# Minibinder variants against a Sordariomycetes tautomerase cis-CaaD-like protein

The target is a tautomerase cis-CaaD-like domain-containing protein from Sordariomycetes.

Target sequence: MSQSTVCITLYIFRGTPDFYFARHVLAYFTSPEDPSFHETVHAQHEDEGDPWKVDRIHRGVDWALSATYLSHVNVGAVQVWKGREMDPVNVVAGTPVEGREKISDWNCQTFILEGLQALVSEGYQTQEWYDAVEGELMDKLLDGCVG

Starting binder: MNAVEAAIKYLKTKDKKYIKLLSKEYGVPEKIFEELFKIVLESGKFKKLSEKNQTKIAKILANPILHYKKFPEKYEEIIERAKKSLFKLL

The two are predicted to dock like this:
């Protein structure tokens, strides 16, 4: 049996207004063993108060070319059996969103962090990894937010 | 002096000249700054934190203030989100 690596990158985009807590974040998954493997997962909604939905893109996107691109964070990787590269993507994408529009401080950032915490719960990574990732994401979310 | 530097100096010294500087620079009443920073001051922990965490706290407080004049109706939301962000650092 052989292993595959699923690399995770978080992309961060400016908000309007550009509050650090309202900057958009998505997860981008790749695999060095399979150059055709590209997955995007994030939560979004049309307007404030509207239901959240999970949005998935199953092909390569150069998110750094987005007009609102701000930065990204390489948060490392998870190891899976070859052929199971979608499993960690499905864990993150499975993060509950139903009813979350009723929670005033829940947003796309919360979705991503809950999804990454779920990778720990499912045994793909350690709590130490999650704590470091959360800290680095917060550092990047605060970067440039005051000028 | 930028907003982050002024916030840190105020939180370390309680010298109100830094609140006056912020108020003048951003057109926000001094009382708004005093109320926003009170959360951190009442903890009693700011001076004991690492420089990295002091900077994070200052950014969490300062970023929303930059938008206050355009979005004053969001003040209560800003406070609530700042409290949650600070919880992990204090």
């Amino acid at each position: 049996m052989s292993q595959s690596t699923v690399c995770i990158t978080l992309y961060i985009f400016r908000g309007t207004p550009d509050f650090y807590f309202a900057r958009h974040v998505l997860a981008y998954f790749t695999s060095p063993e399979d150059p055709s493997f590209h997955e995007t997962v994030h939560a979004q909604h049309e307007d404030e108060g509207d239901p959240w939905k999970v949005d998935r893109i199953h092909r390569g996107v150069d998110w750094a070319l987005s007009a609102t691109y701000l930065s990204h964070v390489n948060v490392g990787a998870v190891q899976v059996w070859k052929g199971r590269e979608m499993d960690p993507v499905n864990v993150v994408a499975g993060t509950p969103v139903e009813g979350r529009e009723k929670i005033s401080d829940w947003n796309c950032q919360t979705f991503i962090l809950e999804g990454l915490q779920a990778l720990v719960s499912e045994g793909y990574q350690t709590q130490e990894w999650y704590d470091a990732v959360e800290g680095e994401l917060m550092d990047k979310l605060l970067d440039g937010c005051v000028g | 002096m930028n907003a982050v530097e002024a916030a840190i100096k105020y939180l370390k010294t309680k010298d109100k000249k830094y609140i006056k500087l912020l108020s003048k620079e951003y057109g926000v009443p001094e009382k708004i700054f005093e109320e926003l920073f009170k959360i951190v001051l009442e903890s009693g922990k700011f001076k004991k934190l690492s420089e990295k965490n002091q900077t994070k706290i200052a950014k969490i407080l300062a970023n929303p203030i930059l938008h206050y004049k355009k979005f004053p109706e969001k003040y209560e939301e800003i406070i609530e989100r700042a409290k949650k962000s600070l919880f992990k650092l204090l």

All structures and outcomes here come from computed predictions rather than measurements.

## Step 1: K56L

With K56L in place, the binder is predicted to hold the target far more loosely. Lys56, on binder helix 4, forms a salt bridge with target Asp139 and rests against Leu142. The leucine variant cannot be placed reliably on the target, plausibly because it has no charge to pair with the aspartate. The starting design stays.

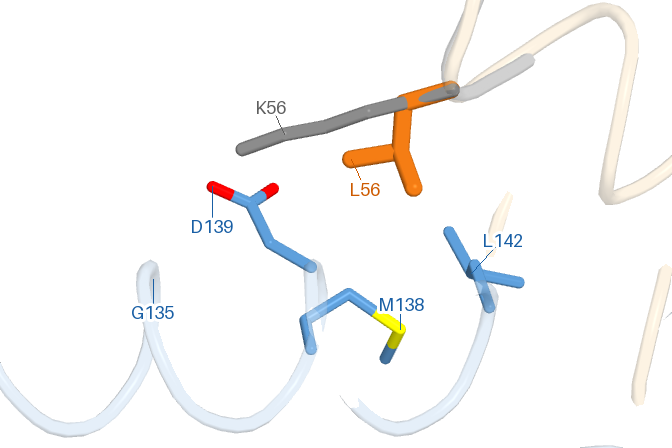
K56L laid onto the earlier pose, with the old side chain gray, the new one orange, and target Gly135, Met138, Asp139 and Leu142 blue. Here and below, any dashes link polar atoms that lie close in one sampled model; the text goes by what most predictions agree on, which may be fewer bonds.

## Step 2: K56R

Predicted affinity following K56R increases over the starting design. Arginine keeps the contacts with target Asp139 and Leu142, reaches Met138 and hydrogen-bonds to the Gly135 backbone, probably thanks to its greater length and extra donors. Elsewhere, binder Lys59 pairs with target Asp143 and binder Leu89 meets target Met138, while binder Lys88 loses its salt bridge to target Glu134. K56R is carried forward.

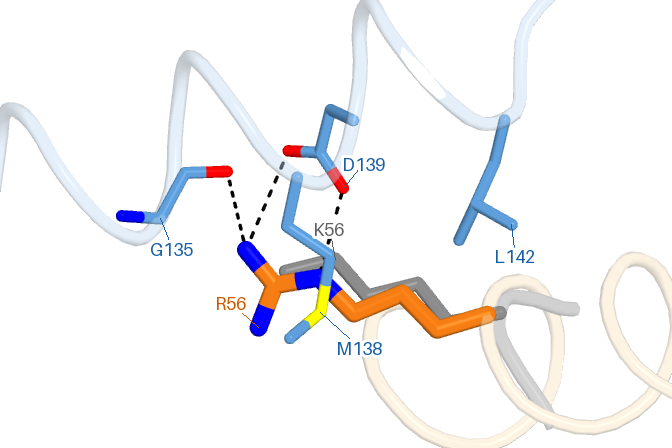
K56R beside target Gly135, Met138, Asp139 and Leu142.

## Step 3: K52R/A62L

For K52R/A62L, the computed effect on binding is favorable. On helix 4, Arg52 keeps the salt bridge to target Asp139 and adds a hydrogen bond to the Gly135 backbone. Leu62 touches target Val146 as alanine does, but offers more nonpolar surface. Binder Lys74 loses contact with target Phe19. Either mutation could account for the gain, and both are kept.

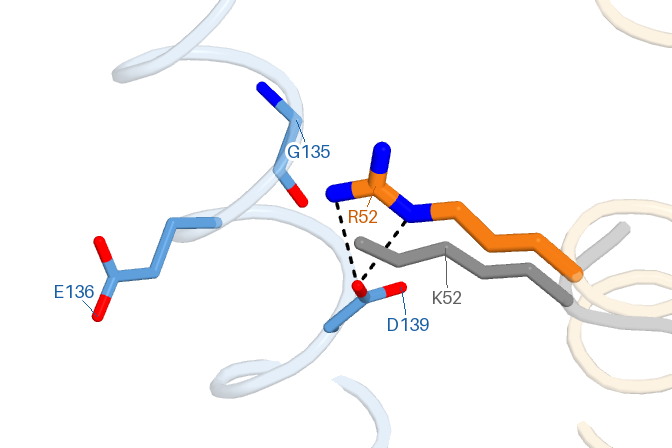
K52R beside target Gly135, Glu136 and Asp139.

## Step 4: Y26S/R56K

Owing to Y26S/R56K, the modelled complex weakens sharply, and no dependable binding arrangement emerges. The mutations replace Tyr26 on helix 2, which hydrogen-bonds to the target's Val146 backbone, and Arg56, which reaches target Gly135 and Met138. Step 2 suggests that returning to lysine costs something, but serine's share is unknown. Both mutations are dropped.

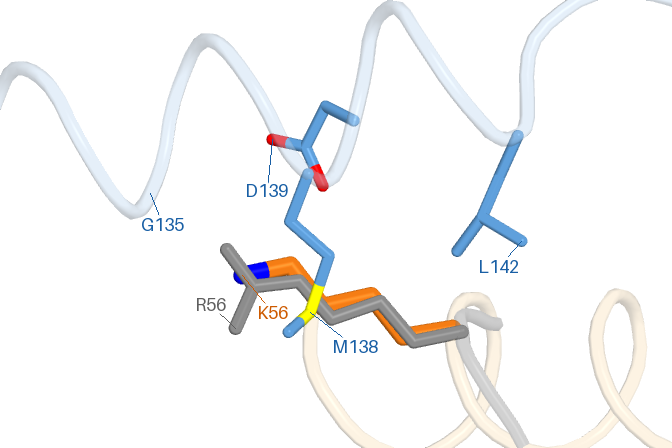
R56K laid onto the earlier pose, near target Gly135, Met138, Asp139 and Leu142.

## Step 5: R56Y

Once R56Y is introduced, the binder is expected to bind far more loosely, and its position on the target becomes uncertain. Tyrosine is large and can donate a hydrogen bond, but cannot replace arginine's salt bridge with target Asp139. Together with K56L, this suggests that the site needs positive charge. Arg56 stays.

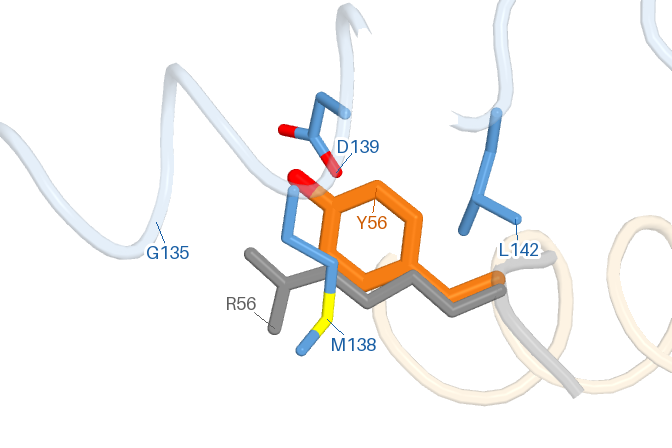
R56Y laid onto the earlier pose, near target Gly135, Met138, Asp139 and Leu142.

## Step 6: P64Y

Modelled affinity following P64Y rises greatly over the best design so far. In that design, Pro64 on helix 4 has no consistent target contact. Tyrosine lies against target Tyr20 and Phe21 and hydrogen-bonds to Tyr20. Binder His67 also gains target Phe21, and binder Lys70 gains target Pro17 and Phe19, although binder Ile78 leaves Phe19. Covering this aromatic patch probably drives the gain, and removing proline may also steady the helix. P64Y is kept.

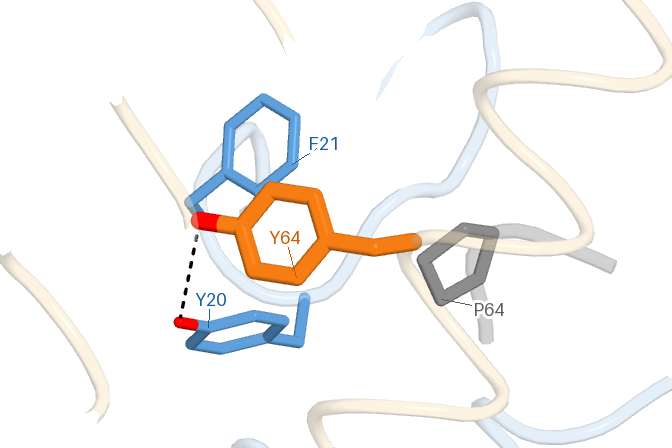
P64Y beside target Tyr20 and Phe21.

## Step 7: K59L/S85E

For K59L/S85E, the predicted effect on binding is unfavorable. Leu59 on helix 4 retains lysine's contacts with target Leu142 and Val146 and adds Cys145, but binder Val4 and Tyr26 lose their hold on target Val146. On helix 5, Glu85 gives up serine's hydrogen bond to target Tyr20 and brings a negative charge close to Asp105. Either mutation could hurt, and neither is kept.

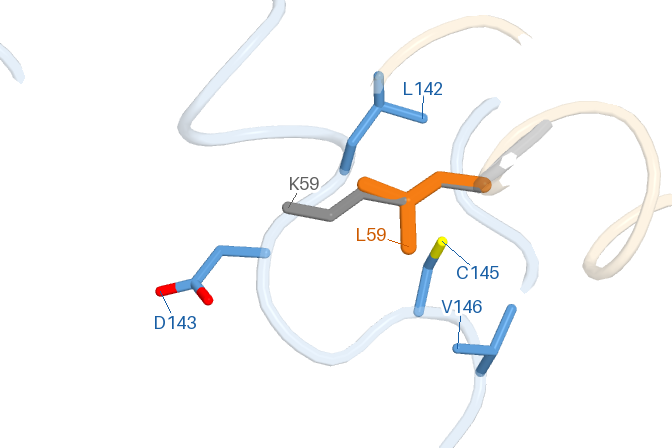
K59L beside target Leu142, Asp143, Cys145 and Val146.

## Step 8: I60L

With I60L, the predicted complex weakens greatly. Isoleucine and leucine at this helix 4 position both sit against target Tyr20 and Leu142, so the contacts do not explain the loss. One possibility is that the space between those residues suits isoleucine's particular branching. Ile60 stays.

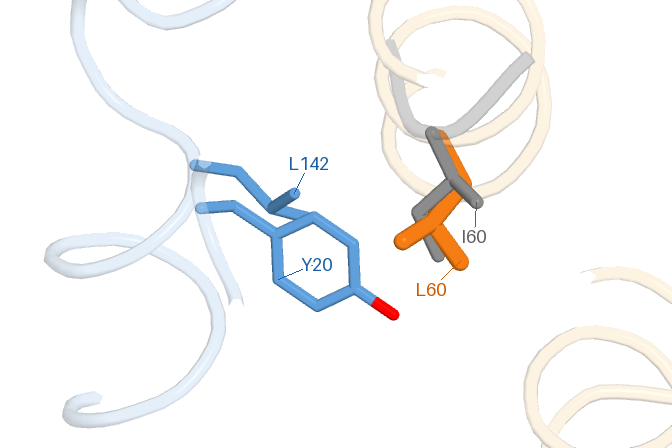
I60L beside target Tyr20 and Leu142.

## Step 9: K59L

When K59L is made alone, the binder is predicted to bind more loosely. Leucine still touches target Leu142 and Val146, but Val146 again loses its contact with binder Val4 and its backbone hydrogen bond with binder Tyr26. The cost may therefore be indirect, through a shift in neighboring contacts. K59L is unfavorable even without S85E, and Lys59 stays.

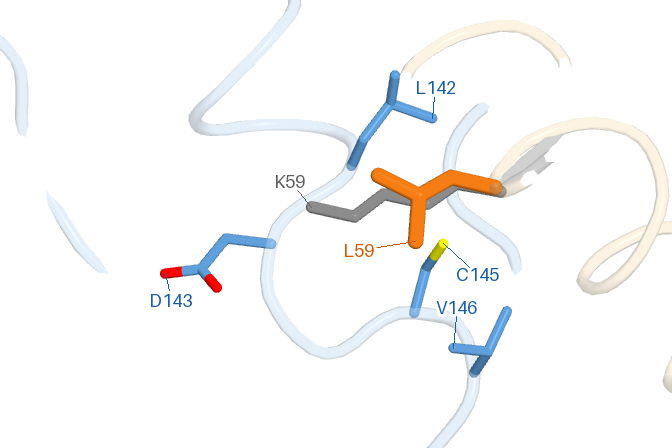
K59L as a single mutation, beside target Leu142, Asp143, Cys145 and Val146.

## Step 10: I60Q/L66Y

Computed affinity following I60Q/L66Y falls steeply, leaving no trustworthy model of the complex. Both sites are on helix 4. Glutamine puts a polar amide where Ile60 meets target Tyr20 and Leu142, and tyrosine adds bulk where Leu66 meets target Val146. Step 8 makes position 60 a suspect, but the two effects cannot be separated. Both mutations are dropped.

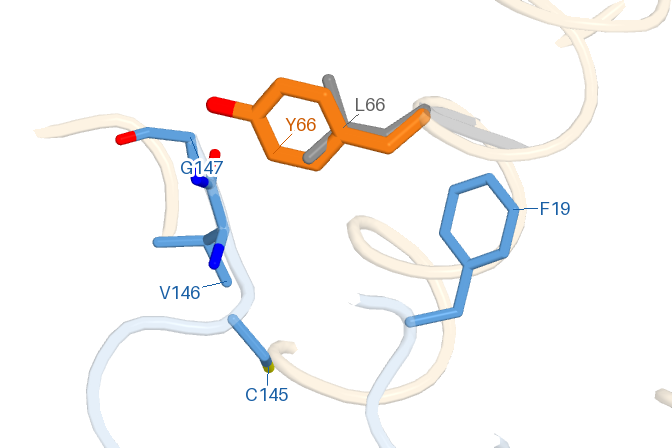
L66Y laid onto the earlier pose, near target Phe19, Cys145, Val146 and Gly147.

## Step 11: Y26F/Y64H

For Y26F/Y64H, the binding prediction is favorable. His64 preserves tyrosine's hydrogen bond to target Tyr20 and its packing against Tyr20 and Phe21, using a smaller ring. Phe26, lacking a hydroxyl, loses the backbone hydrogen bond to target Val146 and only grazes that residue. Binder Val4 also leaves Val146, while binder Ser85 settles against target Tyr20. A closer fit around Tyr20 may outweigh the losses, though neither mutation can be credited alone. Both are carried forward.

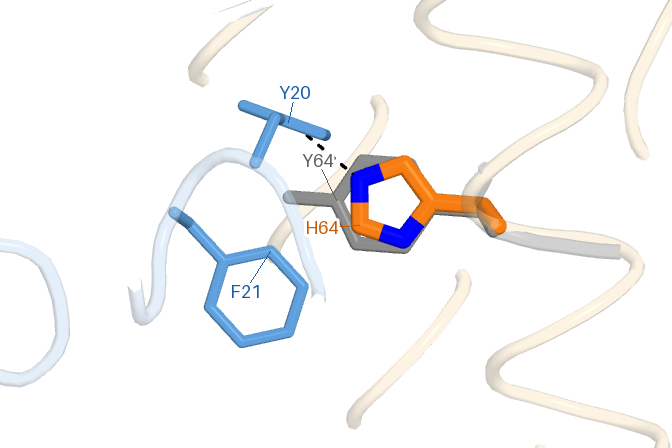
Y64H beside target Tyr20 and Phe21.

## Step 12: K59F/H67F

Owing to K59F/H67F, the modelled complex weakens. On helix 4, Lys59 now touches only target Leu142, and phenylalanine adds Cys145 and Val146. Phe67 keeps histidine's contacts with target Phe19 and Phe21. However, target Tyr20 loses its hydrogen bond with binder His64 and its packing with binder Ser85. The added nonpolar contact apparently fails to repay that loss, and the pair is dropped.

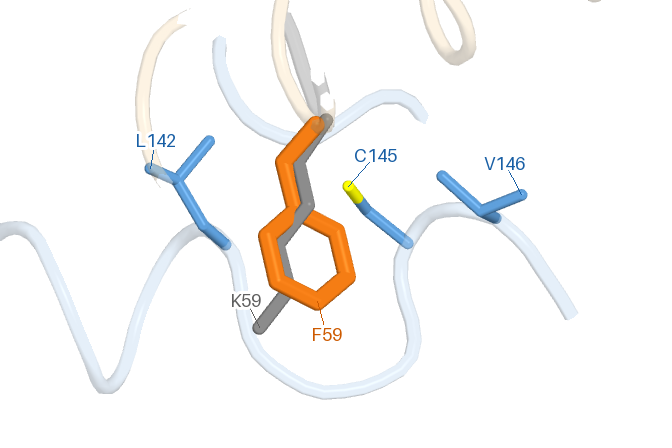
K59F beside target Leu142, Cys145 and Val146.

## Step 13: L62Q

Once L62Q is introduced, the binder is expected to hold the target more loosely. Glutamine still reaches target Val146, but its polar amide is probably a poorer partner for valine than leucine's hydrocarbon side chain. Leu62 stays.

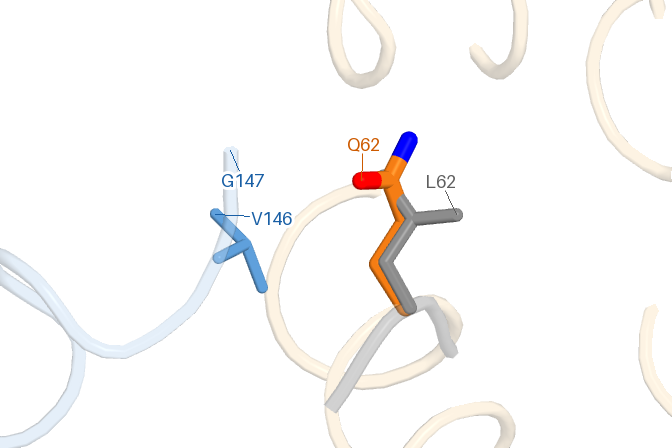
L62Q beside target Val146 and Gly147.

## Step 14: H67E

Predicted affinity following H67E stays about level with the best design so far. Glutamate rests against target Phe19 and Phe21 as histidine does, so a ring appears unnecessary here. Binder Arg81 loses its hydrogen bond to the target's Ser104 backbone, with little net effect. His67 is retained.

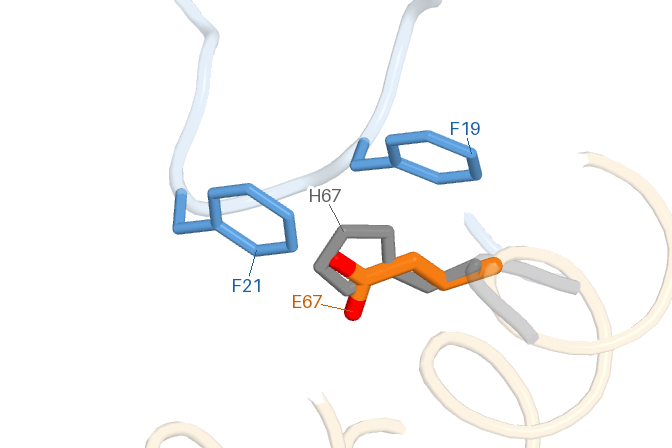
H67E beside target Phe19 and Phe21.

## Step 15: S85K

For S85K, the computed effect on binding is roughly neutral. Lysine loses serine's hydrogen bond to target Tyr20 but still lies against that residue. The bond may be worth little, or the longer side chain may compensate for it. Ser85 is retained.

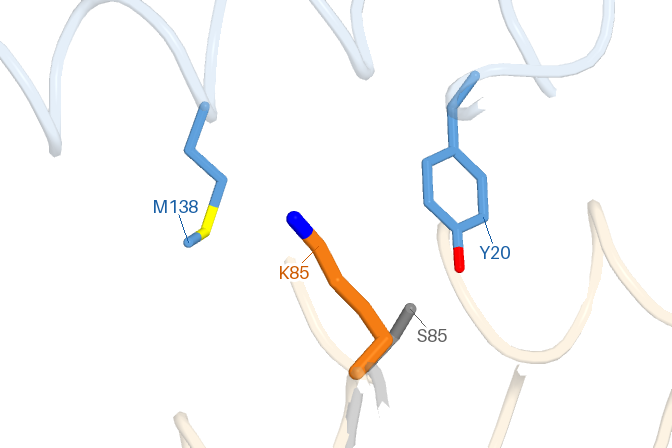
S85K beside target Tyr20 and Met138.

## Step 16: R81I/K84S

With R81I/K84S, the predicted complex holds about as well as before. On helix 5, Ile81 keeps contact with target Phe21 but lacks arginine's hydrogen bond to the Ser104 backbone. Lys84 hydrogen-bonds to target Ser104 and touches Asp105, whereas serine hydrogen-bonds to Asp105. This region seems tolerant, although the two effects could cancel. Neither mutation is kept.

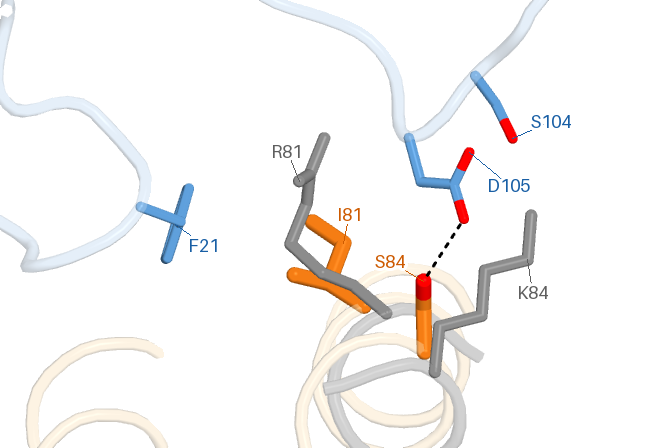
R81I/K84S beside target Phe21, Ser104 and Asp105.

## The design with Y26F/K52R/K56R/A62L/P64H

The best design overall comes from step 11 and is predicted to bind far better than the start, with a confidently modelled interface.

Final binder: MNAVEAAIKYLKTKDKKYIKLLSKEFGVPEKIFEELFKIVLESGKFKKLSERNQTRIAKILLNHILHYKKFPEKYEEIIERAKKSLFKLL

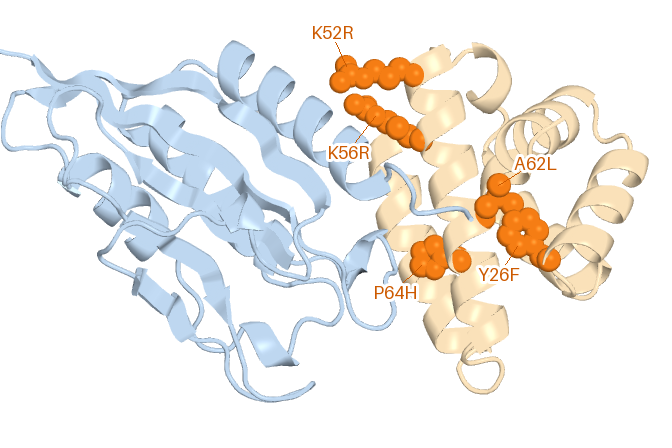
The final complex, with the target pale blue, the binder pale orange and side chains that differ from the start as orange spheres.

## What this target wants from a binder

The predictions favor a binder whose helix 4 spans the target's aromatic patch at Phe19, Tyr20 and Phe21 and its stretch from Gly135 to Val146. At binder position 56 they favor arginine, which pairs with target Asp139 while reaching Gly135 and Met138. Lysine does less well, and leucine and tyrosine do far worse. Binder Arg52 and Leu62 help as a pair, and leucine beats polar glutamine against target Val146.

At binder position 64, the predictions favor a ring that can hydrogen-bond to target Tyr20: tyrosine, or histidine as tested alongside Phe26. They also favor keeping binder Ile60, where even leucine is costly, and Lys59, since every variant with a hydrophobic replacement fares worse. Binder Asn63 bonds to the target backbone at both Tyr20 and Cys145, so it looks central, though no step tests it.

Binder positions 67, 81, 84 and 85 accept some changes without predicted gain. An acid at 85, near target Asp105, deserves caution, although it is never tested alone. So does added hydrophobic bulk that disturbs the contacts around target Tyr20.